User: How can a nanobody grip a site where small, greasy side chains and exposed backbone lie among charged residues? The target is a CcmA-like cell shape protein from Methanomicrobiales.

Target: MARMARVIQKGSTFYAPKGAYYEGNVRIDGDFIVPARTHFWGRLVVTGRLELGKKSSVALDVECGSAIIGSHARIKGPLVSAGDVSLLDHCVVYTVTAGGKVMLRPDVHVGDVTSADTIIVHGKVKSGKLTGKSMKVLGN

Starting nanobody: QVQLQESGGGLVQPGGSLRLSCAASGTIISSSLMGWYRQAPGKERELVASIAPSGSTYYAESVEGRFTISRDNVKNTLYLQMNSLKPEDTAMYYCRDLFRGSWGQGTQVTVSS

Computed backbone of the complex, before any changes:
Amino acid sequence: MARMARVIQKGSTFYAPKGAYYEGNVRIDGDFIVPARTHFWGRLVVTGRLELGKKSSVALDVECGSAIIGSHARIKGPLVSAGDVSLLDHCVVYTVTAGGKVMLRPDVHVGDVTSADTIIVHGKVKSGKLTGKSMKVLGN
Amino acid sequence: QVQLQESGGGLVQPGGSLRLSCAASGTIISSSLMGWYRQAPGKERELVASIAPSGSTYYAESVEGRFTISRDNVKNTLYLQMNSLKPEDTAMYYCRDLFRGSWGQGTQVTVSS
Repeated sequence: MARMARVIQKGSTFYAPKGAYYEGNVRIDGDFIVPARTHFWGRLVVTGRLELGKKSSVALDVECGSAIIGSHARIKGPLVSAGDVSLLDHCVVYTVTAGGKVMLRPDVHVGDVTSADTIIVHGKVKSGKLTGKSMKVLGN
Repeated sequence: QVQLQESGGGLVQPGGSLRLSCAASGTIISSSLMGWYRQAPGKERELVASIAPSGSTYYAESVEGRFTISRDNVKNTLYLQMNSLKPEDTAMYYCRDLFRGSWGQGTQVTVSS
């Protein structure tokens, strides 16, 4: 099994190099910026802010401090966030549980979503049960 | 049945410190998404800090650098260390187990000279 590509650190922020594949579980203690088309075959744990680039994938679970999930990204397992989660256009995510707000952009497919705060839905989404403190539905 | 009991609130001067505790039973806090929320008079309840099972943490921008969430898995207790307190931190503080949907009863923090 090939060892995963290294990450680049600038202060408390970590970056995946372009074109990286990660075959095992990945844990980043800090913020993690992931470019487009990066693929994780295991679990992804990011103790800070995760920015997952468009068309990237995670084969298992994601756990993070907060997340922005790029358009067309796919997460096959649960996404658990201590804070806010944004799912950008066309994401496919199994489930979301967030301590903060959850934003669902147009054409997102997700199962059950639980937020301790507001769930914001932009346009049409396909979802399971949405459970939040409040809900905003916006037209675009 | 989850029970969450907050303690450690009180009256403190600006610049002071408090440590809040949340003793939990009926749940294992190291296996849950746990959070501290606060509600000031006339405001909505807001997330202050949270910790996920992996140890991932989140802090609201208004408290980052001043507050620290932690847990003691042996005592099954969640903590919020609050340093450099400001009058705007005045609120009722609540512990929550988000996987179970449970809330504590709250502990009052008042920052006033």

Expert: It has to fit a shallow surface while satisfying the polar groups it covers. Initially, CDR2 lies by the target's Glu63 and Ala82, CDR3 by Thr97 and Ala116, and the framework reaches Lys133. Numbering is sequential along each chain, not by an antibody scheme. All structures and binding changes here come from a prediction model, not from measurement.

User: Is S50L a swap I'd regret ordering?

Expert: Probably; predicted binding gets far worse. The binder's Ser50, in CDR2, nestles against the target's Ala82 and hydrogen-bonds to its backbone. With leucine, the model cannot place the binder reliably. Leucine cannot make that bond and may be too bulky.

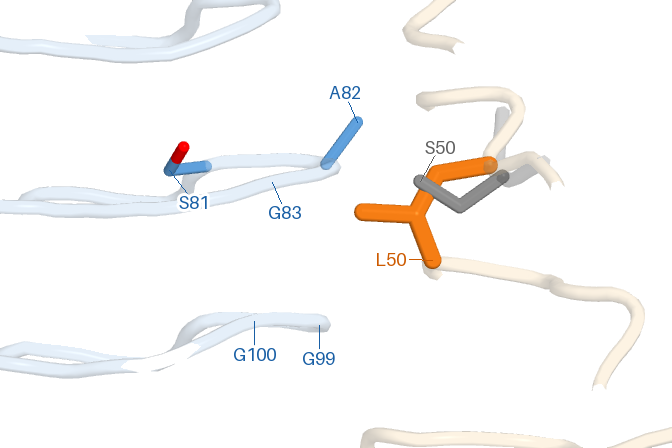
S50L overlaid on the earlier pose near Ala82 and Gly99, with the old side chain gray, the new one orange and target residues blue. Dashes in these pictures mark polar contacts in a single prediction; the text follows the consensus of the predictions, so the two can differ.

User: Should S54L be considered a gain-of-binding design?

Expert: Yes, the predicted gain is large, making it the incumbent. In CDR2, Ser54's hydroxyl bonds to the target's Glu63. Leucine gives that up, keeps the backbone bonds to Arg27 and Glu63, and rests against Arg43, Val45 and Glu63, probably using the charged residues' carbon stems as greasy surface. The binder's Gly55 and Ser56 gain hydrogen bonds, while its Leu47 and Arg96 lose contacts.

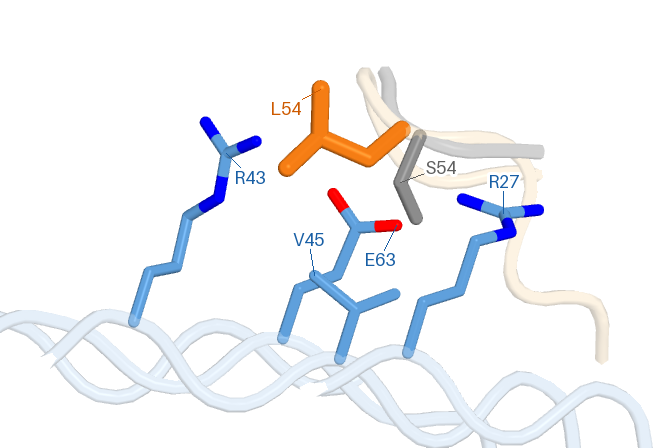
S54L beside the target's Arg27, Arg43, Val45 and Glu63.

User: Which binds more tightly, L54E or the incumbent?

Expert: The incumbent, by a wide predicted margin. Glutamate leaves no dependable pose. Despite the target's nearby arginines, putting a negative charge beside Glu63 and Val45 is probably costly.

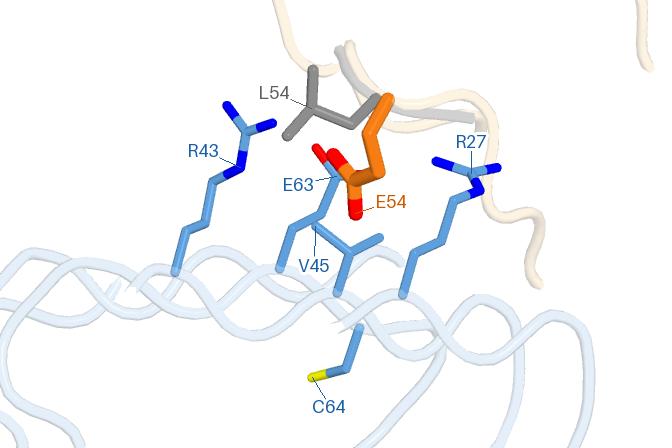
L54E overlaid on the earlier pose near the target's Arg43, Val45 and Glu63.

User: How would you rate S56A?

Expert: Beneficial in the prediction, so it joins Leu54 in the incumbent. Alanine loses this CDR2 serine's hydroxyl bonds to the target's Glu63 and Val46 backbone. It keeps its own backbone bond to Glu63 and still sits against Thr47, Glu63 and Cys64. Perhaps those lost bonds never repay the cost of stripping water from the hydroxyl.

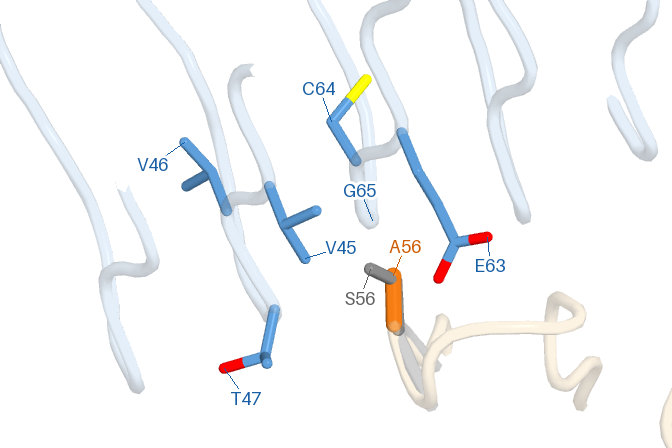
S56A beside the target's Val46, Thr47, Glu63 and Cys64.

User: Is L54P predicted to be the better binder?

Expert: No, far worse, with no trustworthy pose. Leu54 bonds through its backbone to the target's Arg27 and Glu63. Proline lacks an amide hydrogen and constrains the loop, which probably disrupts that arrangement.

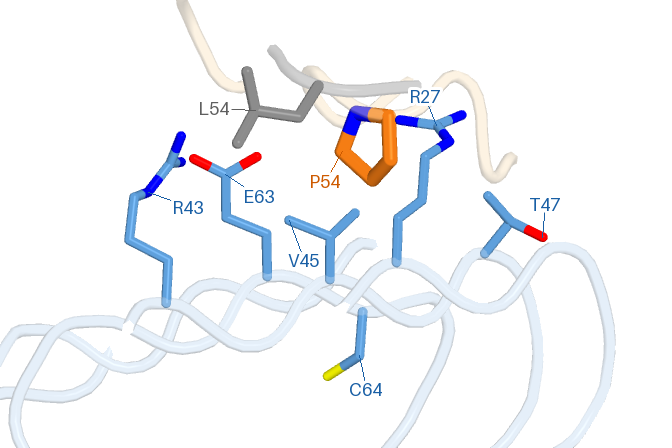
L54P with the target's Arg27, Val45 and Glu63.

User: Does A52R damage the interface?

Expert: Yes, predicted binding suffers badly. Ala52 in CDR2 lies against the target's Glu63, so arginine might seem to offer a salt bridge. Yet no convincing complex emerges, suggesting too little room.

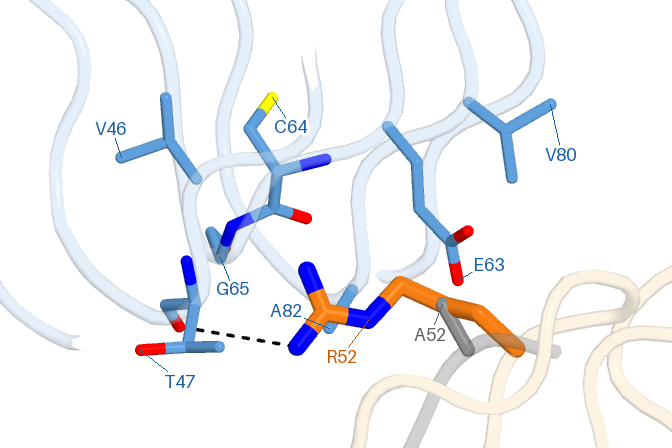
A52R near the target's Glu63, Cys64 and Val80.

User: Would I regret ordering S50D?

Expert: Probably; modelled binding drops steeply. The binder adopts another pose, in which Asp50 only grazes the target's Leu88. Aspartate cannot donate a hydrogen bond as serine presumably does to the Ala82 backbone, and its charge would be awkward to bury.

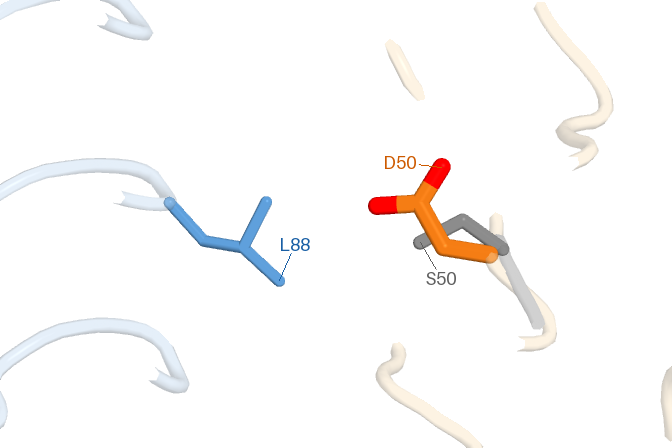
S50D near the target's Leu88, with the old binder overlaid on the new pose.

User: Does L54S count as a gain of binding?

Expert: No, it loses predicted binding. Serine recovers its bond to the target's Glu63 but abandons Arg43 and Val45, and the binder's Gly55 and Ala56 lose their backbone bonds to Glu63. Leucine apparently helps seat the whole loop.

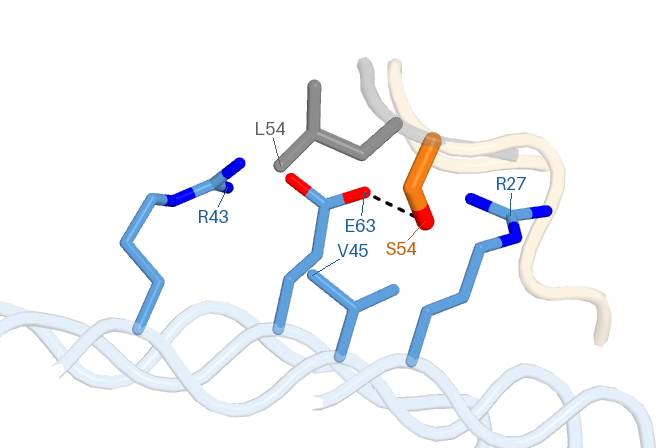
L54S beside the target's Arg43, Val45 and Glu63.

User: Compare S32T with the incumbent: which binds more tightly?

Expert: Neither; they look equivalent in the model, so Ser32 stays. Neither residue at this CDR1 position makes lasting target contact. The binder's Leu33 loses Ala98, its Tyr37 loses Gly99 and Ala116, and its Leu98 picks up Gly99, with no evident net effect.

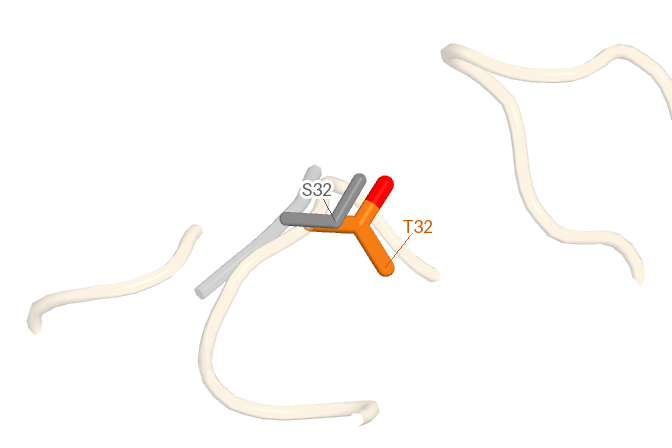
S32T, with no target residue close enough to draw.

User: Rate L54F as a change to binding.

Expert: Neutral, the prediction suggests, and leucine stays. Phenylalanine keeps the same backbone bonds and covers the target's Arg43, Val45 and Glu63. Nonpolar character seems to matter more here than exact shape.

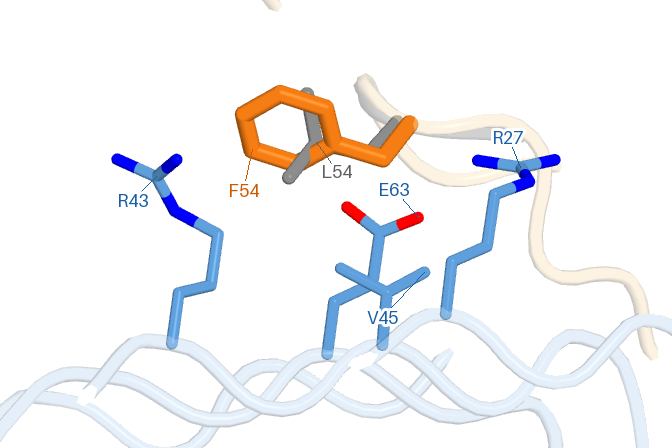
L54F against the target's Arg43, Val45 and Glu63.

User: Is T57S predicted to bind better?

Expert: No, comparably, so the incumbent keeps Thr57. This CDR2 residue pairs backbone to backbone with the target's Thr47, which serine does too. The methyl group appears dispensable.

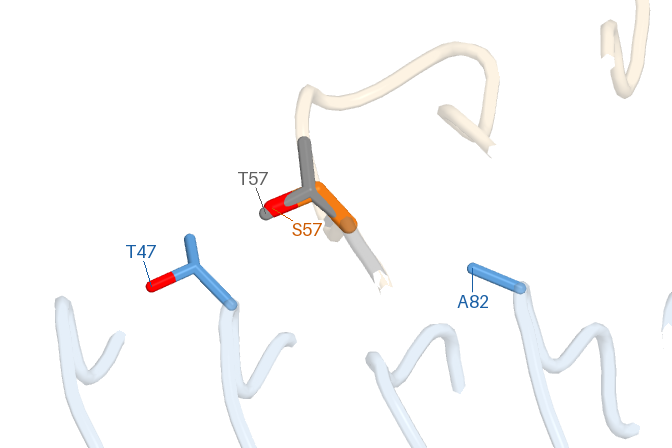
T57S near the target's Thr47 and Ala82.

User: Can you tell me whether A52Y harms the interface?

Expert: Yes, severely in the prediction. Replacing alanine's methyl beside the target's Glu63 with a ring leaves the binder's placement uncertain. Arginine and tyrosine differ chemically but are both large, which points to crowding.

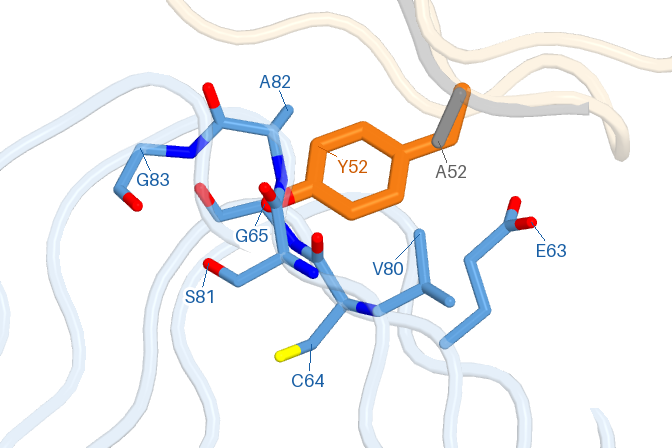
A52Y overlaid on the earlier pose near the target's Glu63, Val80 and Ala82.

User: Is L54D an order I'd regret?

Expert: Probably; expected binding is far weaker, and the model settles on no pose. Like glutamate, aspartate would trade nonpolar cover over the target's Val45 for a likely repulsion from Glu63.

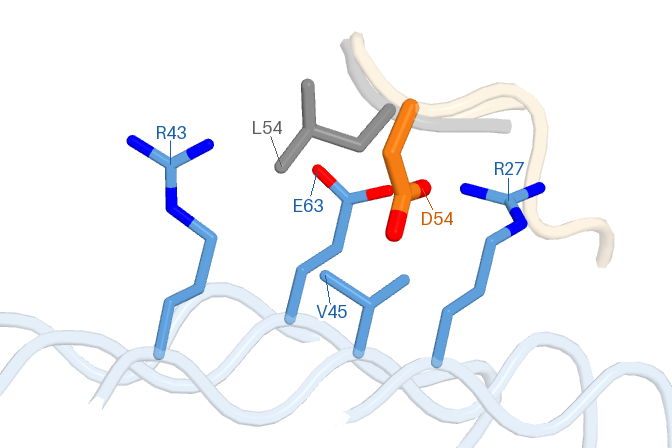
L54D overlaid on the earlier pose near the target's Arg43, Val45 and Glu63.

User: Should I consider L98V a gain-of-binding design?

Expert: Yes, it gains predicted binding and becomes the incumbent, retaining Leu54 and Ala56. In CDR3, Leu98 touches the target's Thr97, Ala98 and Ala116, whereas valine touches only Ala116. The contacts don't explain the gain, though a compact side chain may fit more easily.

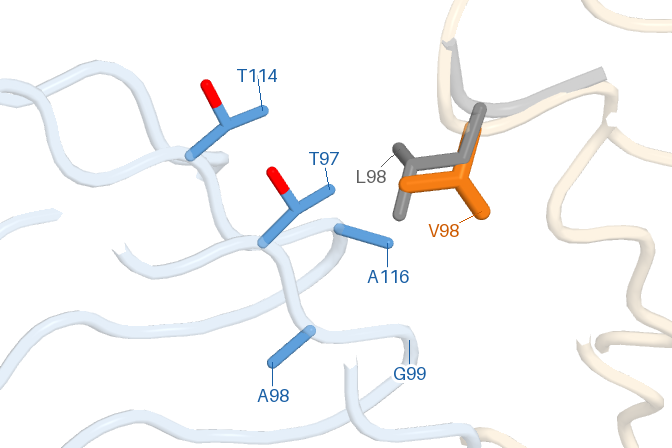
L98V beside the target's Thr97, Ala98 and Ala116.

User: Between V98H and the incumbent, which holds tighter?

Expert: The incumbent is predicted to. Histidine meets the target's Ala116 just as valine does, so the contacts offer no clear reason. A larger, more polar ring may suit that alanine less well.

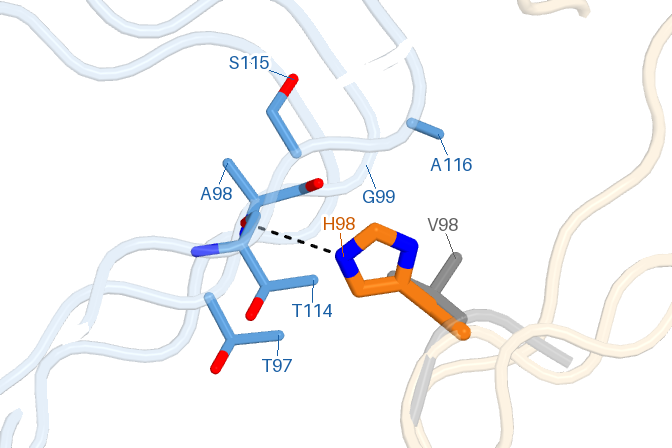
V98H near the target's Thr97, Thr114 and Ala116.

User: What is your rating of F99R?

Expert: Most likely neutral for predicted binding, so Phe99 stays. This CDR3 ring leans on the target's Val80 and Thr97. Arginine lets go of Val80 but keeps Thr97 and hydrogen-bonds to it. The binder's Leu33 gains Val80 and Ser81, and its Val98 gains Gly99, which may compensate.

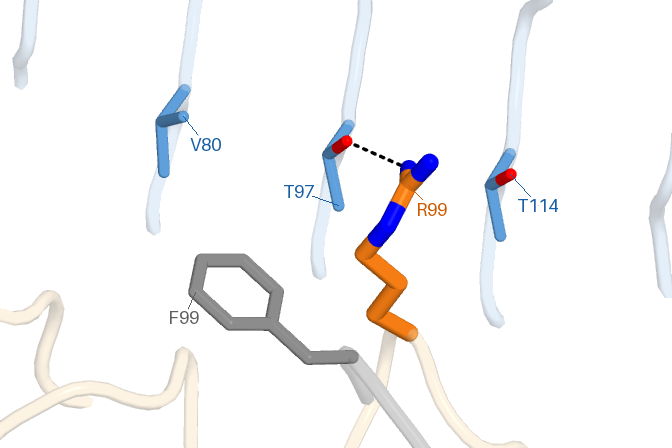
F99R beside the target's Val80, Thr97 and Thr114.

User: Which design is best overall?

Expert: The one carrying S54L, S56A and L98V, predicted to bind far better than the start, with a confidently modelled interface.

Its sequence: QVQLQESGGGLVQPGGSLRLSCAASGTIISSSLMGWYRQAPGKERELVASIAPLGATYYAESVEGRFTISRDNVKNTLYLQMNSLKPEDTAMYYCRDVFRGSWGQGTQVTVSS

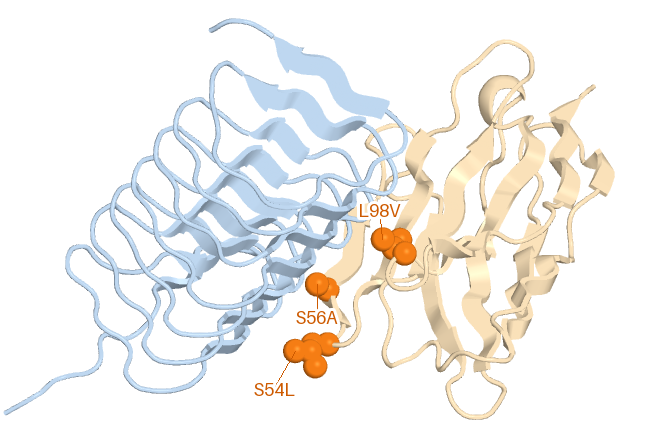
The final complex, with the target pale blue, the binder pale orange and the side chains of S54L, S56A and L98V as orange spheres.

User: So what does this target want from a binder?

Expert: The predictions favor a closely seated CDR2, with the backbone of binder residues 54 to 57 bonding to the target's Arg27, Glu63 and Thr47. Position 54 prefers leucine or phenylalanine over the patch around Val45. Its neighbors do best small: serine at 50 for the Ala82 backbone, alanine at 52 and 56, and threonine or serine at 57. In CDR3, valine is favored at 98, against Ala116, while 99 accepts phenylalanine or arginine.

The binder's Leu33 and Tyr58 also rest on Ala82, its Tyr37 bonds to Gly99, its Arg96 meets Ala116, and its Glu44 and Arg45 hold Lys133, though no swap tests them.

The predictions argue against bulk at 50 or 52, acids at 50 or 54, proline at 54 and histidine at 98. At 54 and 56, they favor a nonpolar fit even at the price of a side-chain hydrogen bond.